Minibinder mutations against the copper chaperone PCu(A)C

The target is the copper chaperone PCu(A)C from Shimia.

Target sequence: MITRRAFILAGLATPLAAAAHDGHSHLPVTVAAEGRIVRGGGVVVTLTTFNSTHAPVTLSGVAVQGAEVTAFAPVLVAPGSVNEAEIHLGFQGDVPKSFFITLDFGDQGNGPVAVVM

Starting binder sequence: QLNGDRAEFFFRVDGKEYRLPARILKPTPDFIMARRERDDPKDPDKPVRLILVYDRKSKELYTAAFTKNGKSKIRPSEKVETFTFRRLQ

A model of the two together, with the target as the first chain:
């Protein structure tokens, strides 16, 4: 068995595959997330989504580390449409100055989105 | 939000020119997503949000208007003759 894997090319050449810039979209839609603290100390996250594809996409779940999701309903985002949805959270401790919300689109993908407070 | 990207958007649709101050939510190589809030004079506690998404490839503008209570008016995409913006400060 050869124990050499691949030699590491880090720093040898300019990685001009920068043409793949922004090609790390792990979500099936474009998402911006904004949060606000509401009366009673809970947090509401507003998701603004744009589905640029020709297929519908369903947001089926959300999760935030350190918080309970206190209100969420699945959201269908039609092809070529803009949608806005609200997610309610209850943090176990103090509300962080910044955090990530993990969005679950089922088989179409999942991943974290930064929430701007 | 203290450090948002404020901008002025200028675009022309069907020969009419529009100027819209808005906040850039998520600029990407393919899309510009922005939001403008405007007070509702009948209910000042429920501002109206206008969401714009400009598709740079197709030159189409998608718009949606949302109230604080979640109601929306979705408009179909429109072909834009010109689209520019400038950041404010």
């Amino acid at each position: 068995m050869i124990t050499r894997r691949a030699f590491i090319l880090a720093g040898l050449a300019t990685p001009l595959a920068a043409a793949a810039h922004d090609g790390h979209s792990h979500l099936p839609v474009t998402v911006a997330a904004e949060g606000r603290i509401v009366r009673g100390g809970g947090v509401v996250v507003t998701l603004t989504t744009f589905n640029s594809t020709h297929a519908p996409v369903t947001l089926s779940g959300v999760a935030v580390q350190g918080a309970e999701v206190t209100a969420f309903a699945p959201v269908l985002v039609a092809p070529g449409s803009v949608n806005e949805a609200e997610i309610h959270l209850g943090f176990q401790g103090d509300v962080p100055k910044s955090f990530f919300i993990t969005l679950d689109f089922g088989d179409q993908g999942n991943g974290p989105v930064a929430v701007v407070m | 939000q203290l450090n948002g990207d404020r901008a002025e958007f200028f675009f022309r649709v069907d020969g009419k020119e529009y100027r819209l101050p808005a906040r850039i939510l998520k600029p990407t190589p393919d899309f510009i997503m922005a939001r403008r809030e405007r007070d509702d004079p009948k209910d000042p506690d429920k501002p109206v949000r206008l969401i714009l998404v400009y598709d740079r490839k197709s030159k189409e503008l998608y718009t949606a208007a949302f109230t604080k209570n979640g109601k929306s008016k979705i408009r179909p995409s429109e072909k834009v003759e010109t689209f520019t913006f400038r950041r404010l400060q």

Every gain or loss described here is a computational estimate, and the structures are likewise modelled rather than measured.

R35E in the starting binder likely disfavors complex formation, and by a large margin. Binder R35, on strand 3, forms a salt bridge with target E34, and with glutamate in its place the binder has no reliable pose. Reversing the charge probably turns an attraction into repulsion between two acids. The starting sequence remains the working design.

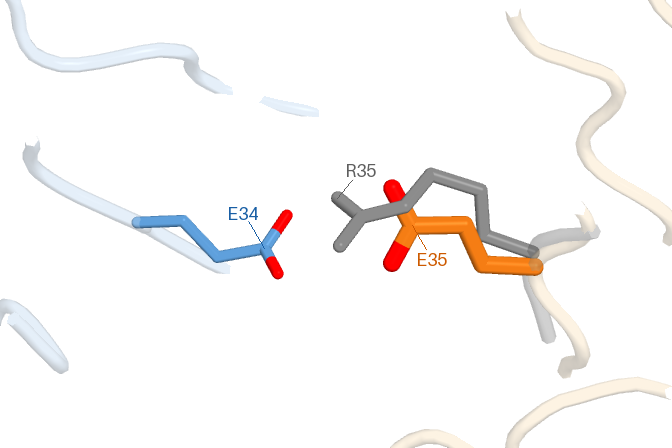
R35E overlaid on the earlier pose beside target E34, with the old side chain gray, the new one orange and the target residue blue. Only one of the repeated predictions is pictured each time, with dashes for its possible hydrogen bonds; the description keeps to bonds found in a majority of the models.

The L25A/Y62F/F66R variant is predicted to bind the target far worse and is dropped. In the working design, L25 rests on target A32, E34 and T48, Y62 on target F50 and G80, and F66 on target N83 and E84. The mutations shorten a hydrophobic side chain, remove a hydroxyl and trade a ring for a charge. The candidate cannot be placed with confidence, and any of the three could be responsible.

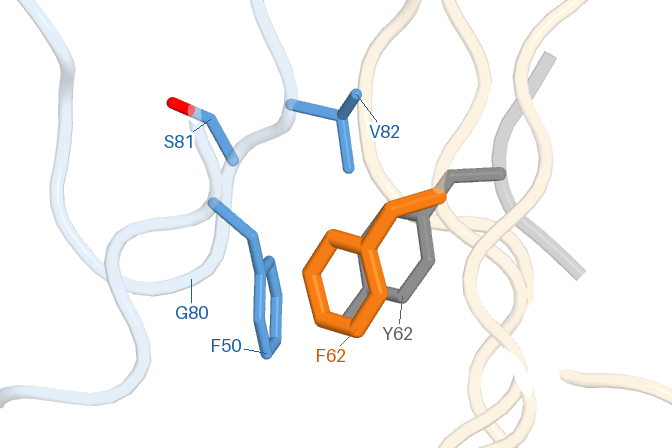
Y62F with target F50, G80, S81 and V82.

The computed binding call for L25V/K26M/R35P is a loss, so the working design stands. Besides shortening binder L25, this replaces K26, which hydrogen-bonds to the backbone of target V31, and removes the charge paired with target E34. Proline also lacks the backbone NH used in strand pairing and may disturb binder strand 3, though the pose is too uncertain to tell.

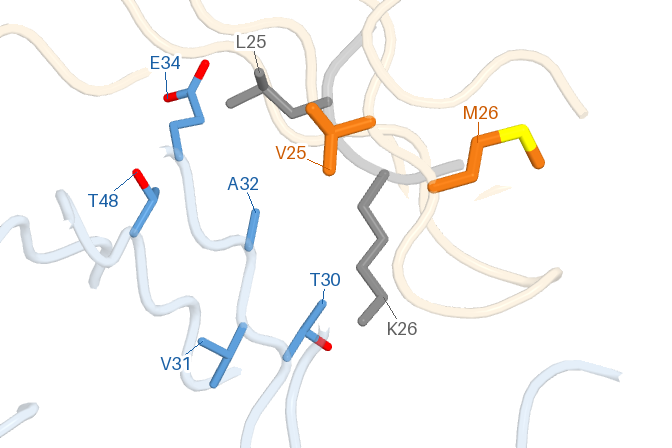
L25V and K26M with target T30, V31, A32, E34 and T48.

L25T alone is expected to disfavor complex formation and is not kept. The leucine reaches from binder strand 2 to target A32, E34 and T48, while the threonine variant has no dependable pose. Threonine generally suits a strand, but it is shorter and more polar, which suggests that this patch needs the reach and nonpolar surface of leucine.

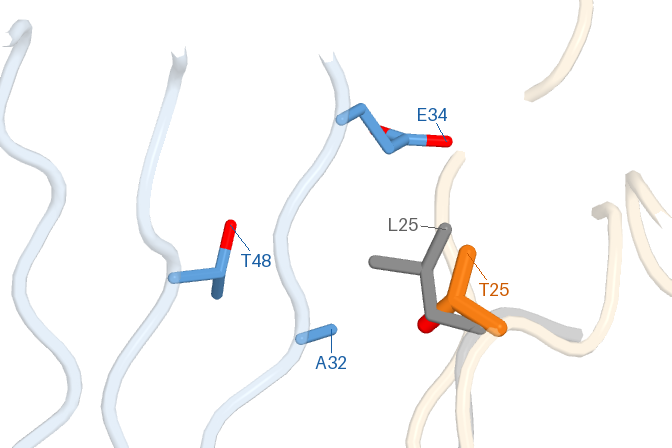
L25T with target A32, E34 and T48.

The L25V/R49Y/I51V variant binds the target far worse in the prediction and is set aside. Binder R49, in a loop, forms a salt bridge with target E84, and I51, on strand 4, lies against target T48 and V82. Tyrosine removes the charge, and both valines trim hydrophobic bulk. No convincing complex emerges, and the separate costs are unknown.

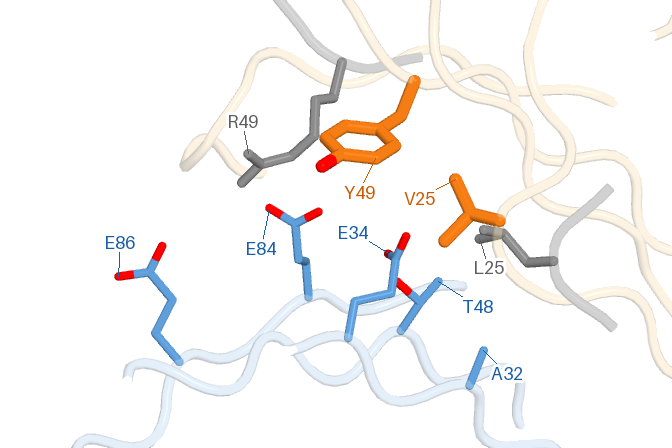
R49Y and L25V overlaid on the earlier pose, with target A32, E34, T48, E84 and E86.

A64L earns a predicted gain in binding. On binder strand 5, alanine touches only target V82, whereas leucine reaches both V82 and N83. Neighboring binder F66 gives up its own contact with target N83. The larger side chain plausibly fills space that alanine leaves open against the target strand. A64L joins the working design.

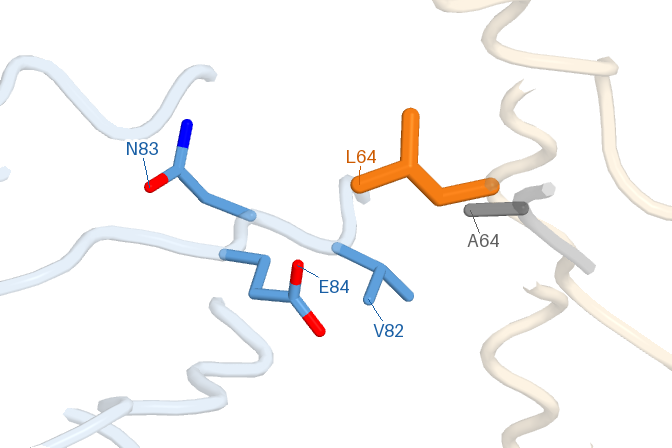
A64L with target V82, N83 and E84.

F31H/V48K/S72K likely favors complex formation. On binder strand 3, F31 lies against target F50 and S52; histidine keeps F50, leaves S52, and both touches and hydrogen-bonds to target T30. On strand 6, S72 has no lasting contact, but lysine hydrogen-bonds to target N83 and the backbone of E84. Binder loop position 48 has no stable partner before or after.

The binder also shifts, bringing K26 against target T30, M33 against target T49 and L64 against target E84, while R35 loses a hydrogen bond to target T48. The new polar contacts are a reasonable explanation, although no mutation is tested alone. All three are carried forward.

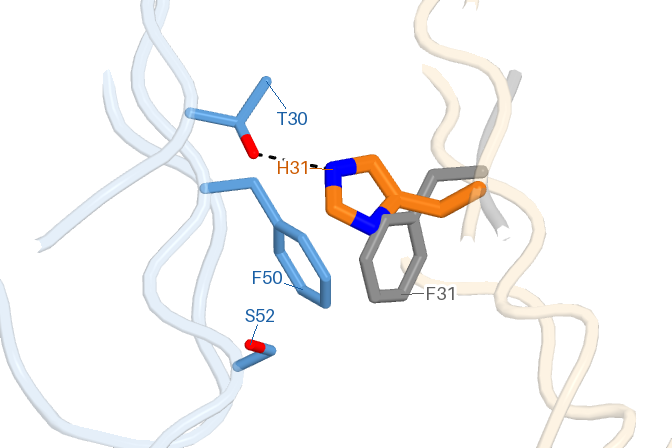
F31H with target T30, F50 and S52.

The N3F/K26W/R49Y variant is modelled as binding far worse and is discarded. Binder N3 is a loop residue with no regular target contact, but K26 touches target T30 and A32 and bonds to the V31 backbone, and R49 pairs with target E84. Rigid aromatic rings may be poor substitutes for these flexible, positive side chains. The candidate's pose is unresolved.

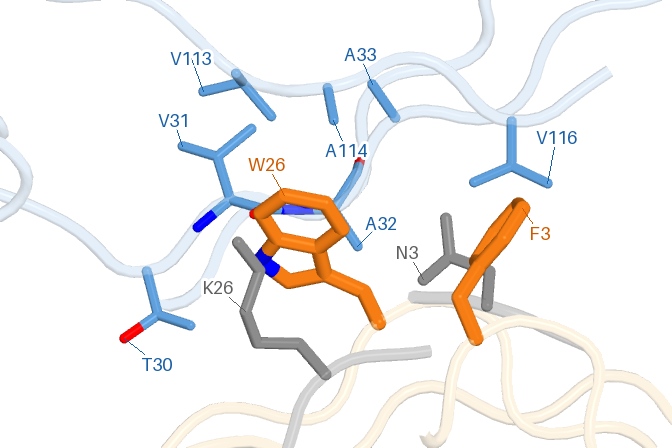
K26W and N3F overlaid on the earlier pose, with target T30 to A33, V113, A114 and V116.

For M33V/R35H/F66K, the computed call is a large loss of binding. Binder M33 spreads from strand 3 across target T30, T48, T49 and F50, R35 pairs here with target E34 and E84, and F66 leans on target E84. No trustworthy pose results. Valine probably lacks the span of methionine, and histidine the reach and charge of arginine, but the effects cannot be separated. None is kept.

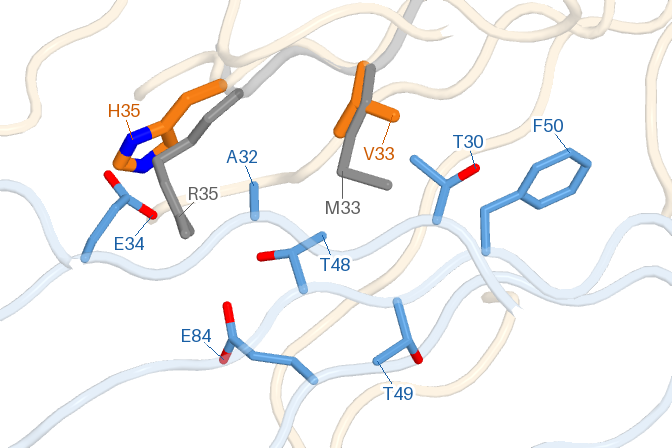
M33V and R35H overlaid on the earlier pose, with target T30, E34, T48, T49, F50 and E84.

Q1S/A65T/F66Y is predicted to favor complex formation. Where binder F66 simply rests against target E84, tyrosine forms a hydrogen bond to it. The pose moves, and binder I51 loses contact with target T48. Binder positions 1 and 65 make no consistent target contact in either form. A hydroxyl offered to the acid is the most visible explanation, though threonine might also help by supporting strand 5. All three enter the working design.

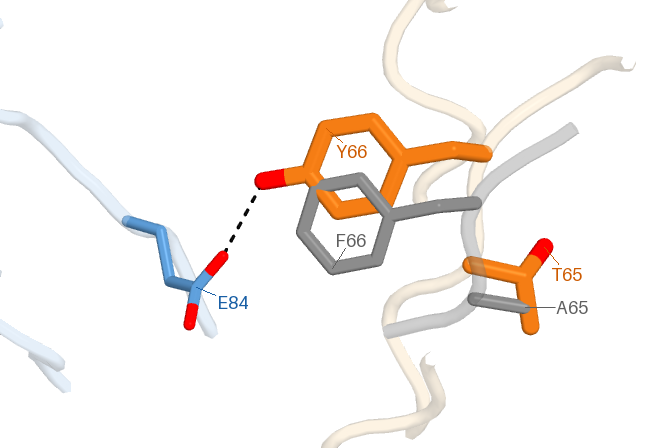
F66Y and A65T with target E84.

The L64A variant is expected to bind the target far worse. Binder L64 now lies against target N83 and E84, whereas the restored alanine reaches only V82. Binder Y66 switches its hydrogen bond to the backbone of target E84, H31 loses its packing against target T30, and M33 leaves target F50. Leucine appears to help seat the wider interface, and it stays.

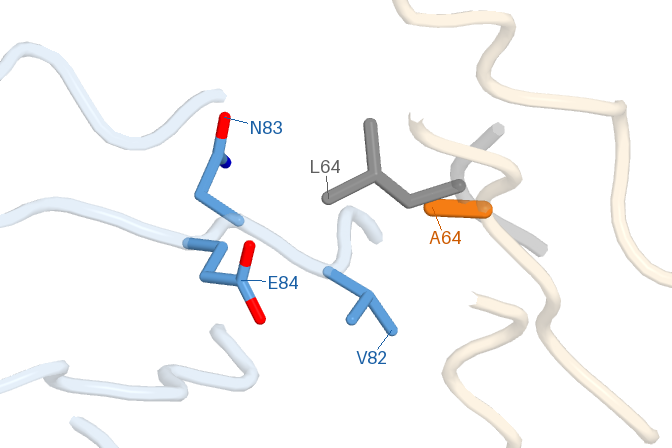
L64A with target V82, N83 and E84.

The predicted binding call for I51H is a loss. Binder I51 sits against target V82 and E84. Histidine leaves V82 but touches and hydrogen-bonds to target T48 and E84, and binder L25 gains contact with target A32. These added contacts do not explain the result. Possibly they fail to repay the cost of burying a polar ring and uncovering a hydrophobic spot. Isoleucine is retained.

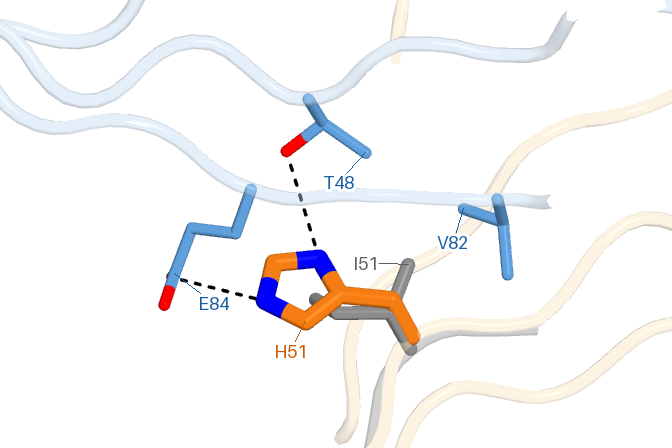
I51H with target T48, V82 and E84.

K26D likely disfavors complex formation and is not adopted. Aspartate keeps the contact with target A32 but loses both target T30 and the hydrogen bond to the V31 backbone. Binder H31 also stops packing against target T30, and M33 against target T49 and F50. A short acid seems unable to hold this edge of the interface as the long lysine does.

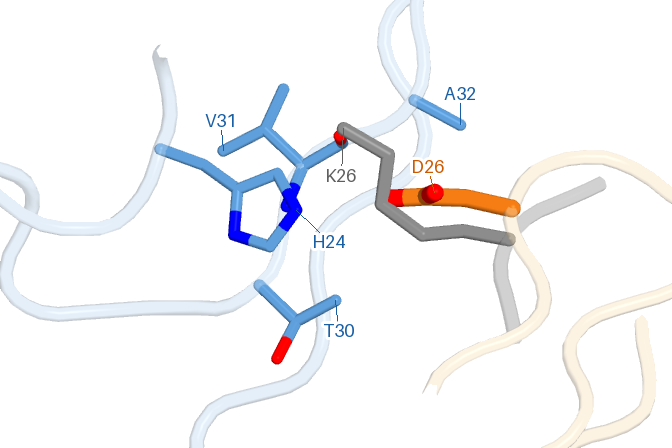
K26D with target H24, T30, V31 and A32.

The H31W variant is computed to bind far worse. Like histidine, tryptophan hydrogen-bonds to target T30 and touches T30 and F50, and it adds target S52. Binder R35 gains bonds to target T48 and E84, and I51 regains target T48, but M33 loses target T49 and F50. The bulky ring may displace methionine packing that matters more than these additions, though the contacts alone do not settle it. H31 stays.

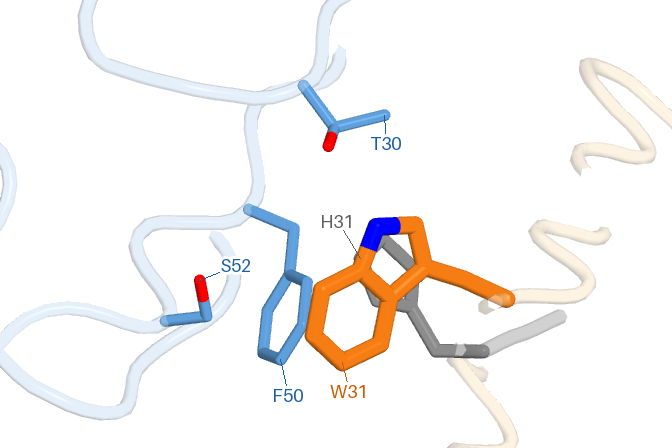
H31W with target T30, F50 and S52.

P21V/M33I/S58E comes out as a predicted loss of binding and is dropped. Binder positions 21 and 58 have no persistent target partner either way. Isoleucine at 33 keeps target T30 and T48 but exchanges T49 and F50 for A32. As the binder repositions, Y62 picks up target V82 and L25 leaves target T48. The branched side chain may fit less well than flexible methionine, although indirect effects of the other mutations remain possible.

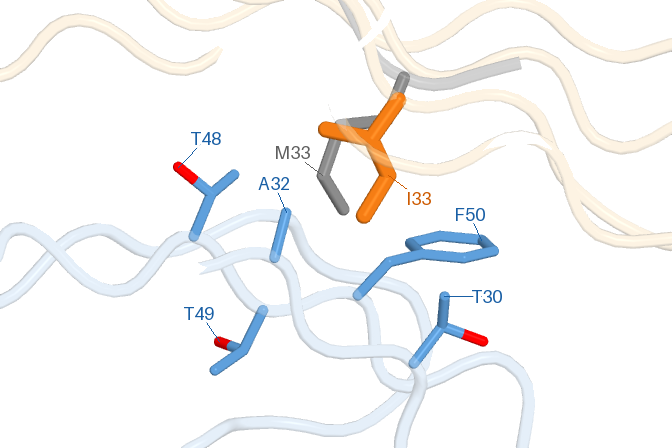
M33I with target T30, A32, T48, T49 and F50.

K26W/H31F/R49N is expected to disfavor complex formation strongly. Binder W26 touches target A20 and T30 but lacks the bond to the V31 backbone. F31 returns to target F50 and S52 without bonding to T30, and N49 gives up the salt bridge to target E84. Binder R35 and I51 gain the same contacts as with H31W, and M33 again loses target T49 and F50. The missing polar anchors and methionine packing probably outweigh the gains. The working design is unchanged.

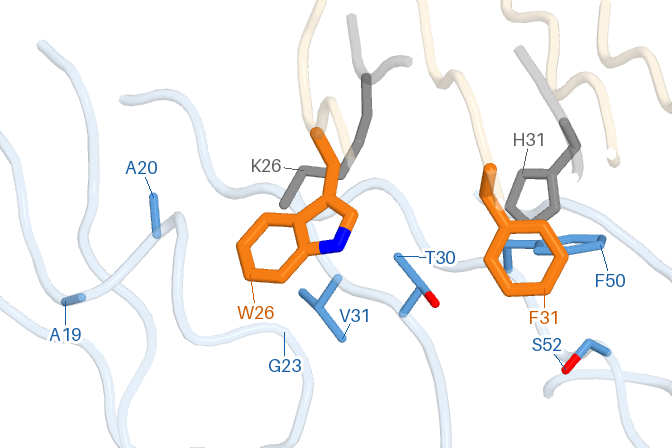
K26W and H31F with target A20, T30, V31, F50 and S52.

The M33I/I51A/I74S variant is predicted to bind far worse and is not kept. Binder I33 reaches only target T30 and T48, and A51 merely grazes target T48 and V82. On strand 6, S74 replaces a glancing isoleucine contact with packing against target S81 and a hydrogen bond to the V82 backbone.

In the altered pose, binder L25 gains target A32 and R35 pairs with target E84. However, H31 loses its bond to target T30, R49 and Y66 lose theirs to target E84, and binder R38 approaches the like charge of target R36. Thinner central packing may be unsettling the polar contacts around it.

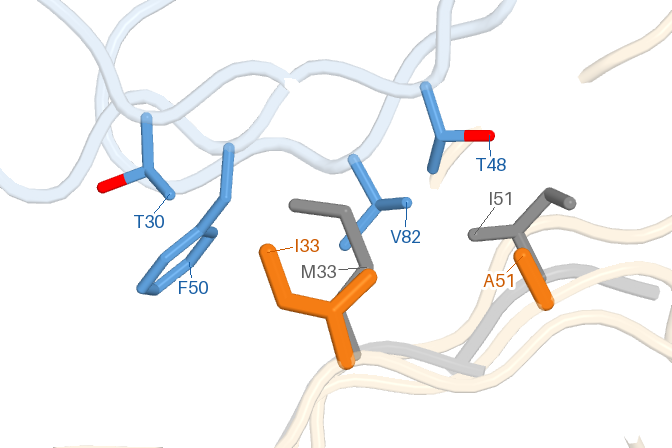
M33I and I51A with target T30, T48, F50 and V82, the old binder overlaid on the new pose.

The modelled binding call for L25S/V53N/Y62V is a large loss, and the candidate is discarded. Binder L25 covers target E34 and T48, V53 meets target F50 and V82, and Y62 meets target F50 and G80. The variant has no well-defined pose. Two polar replacements and a lost ring presumably strip away too much nonpolar surface, particularly around target F50.

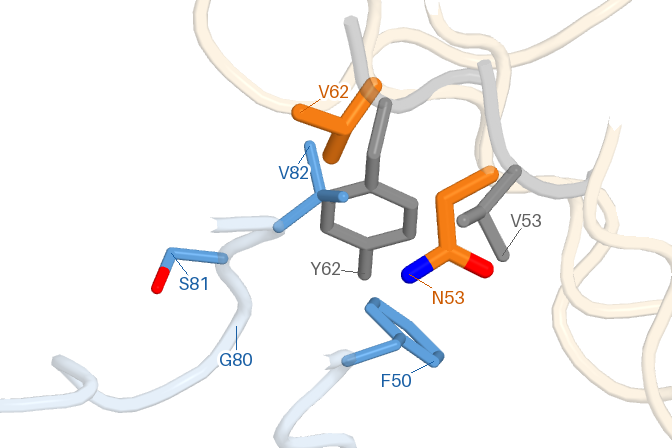
V53N and Y62V overlaid on the earlier pose, with target F50, G80, S81 and V82.

The best design overall carries Q1S/F31H/V48K/A64L/A65T/F66Y/S72K. It is predicted to bind far better than the start, and its interface is modelled with confidence.

Final binder sequence: SLNGDRAEFFFRVDGKEYRLPARILKPTPDHIMARRERDDPKDPDKPKRLILVYDRKSKELYTLTYTKNGKKKIRPSEKVETFTFRRLQ

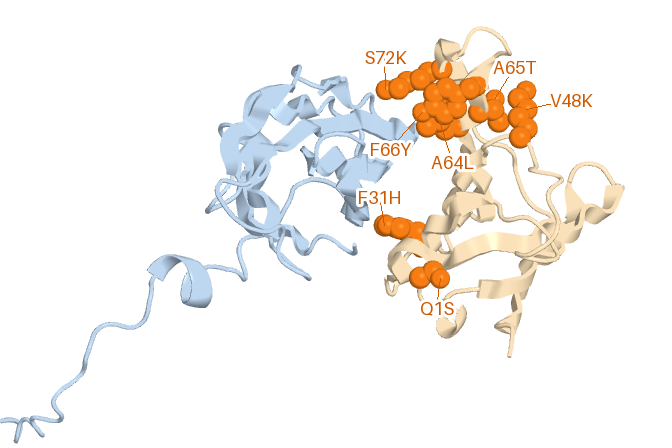
The whole final complex, with the target pale blue, the binder pale orange and side chains that differ from the start as orange spheres.

The predictions favor a binder that lays a hydrophobic center across the target's strands. Binder L25, M33, I51, V53 and Y62 cover the surface around target T48, F50 and V82, and L64 extends the packing to target N83 and E84. Single mutations support leucine at 25, isoleucine at 51 and, most clearly, leucine at 64. The case for flexible methionine at 33, valine at 53 and tyrosine at 62 rests on contacts and combined mutations.

Around that center, the predictions favor polar side chains that reach specific partners: binder K26 for the backbone of target V31, compact H31 for target T30, and positive R35 and R49 for target E34 and E84. Binder Y66 and K72, each introduced alongside other mutations, supply hydrogen bonds around target N83 and E84. The changes to avoid in the binder are an acid at 26 or 35, tryptophan at 31, and smaller or more polar residues in the center. Extra contacts alone do not ensure better predicted binding, especially when they come at the expense of packing against target F50 or V82.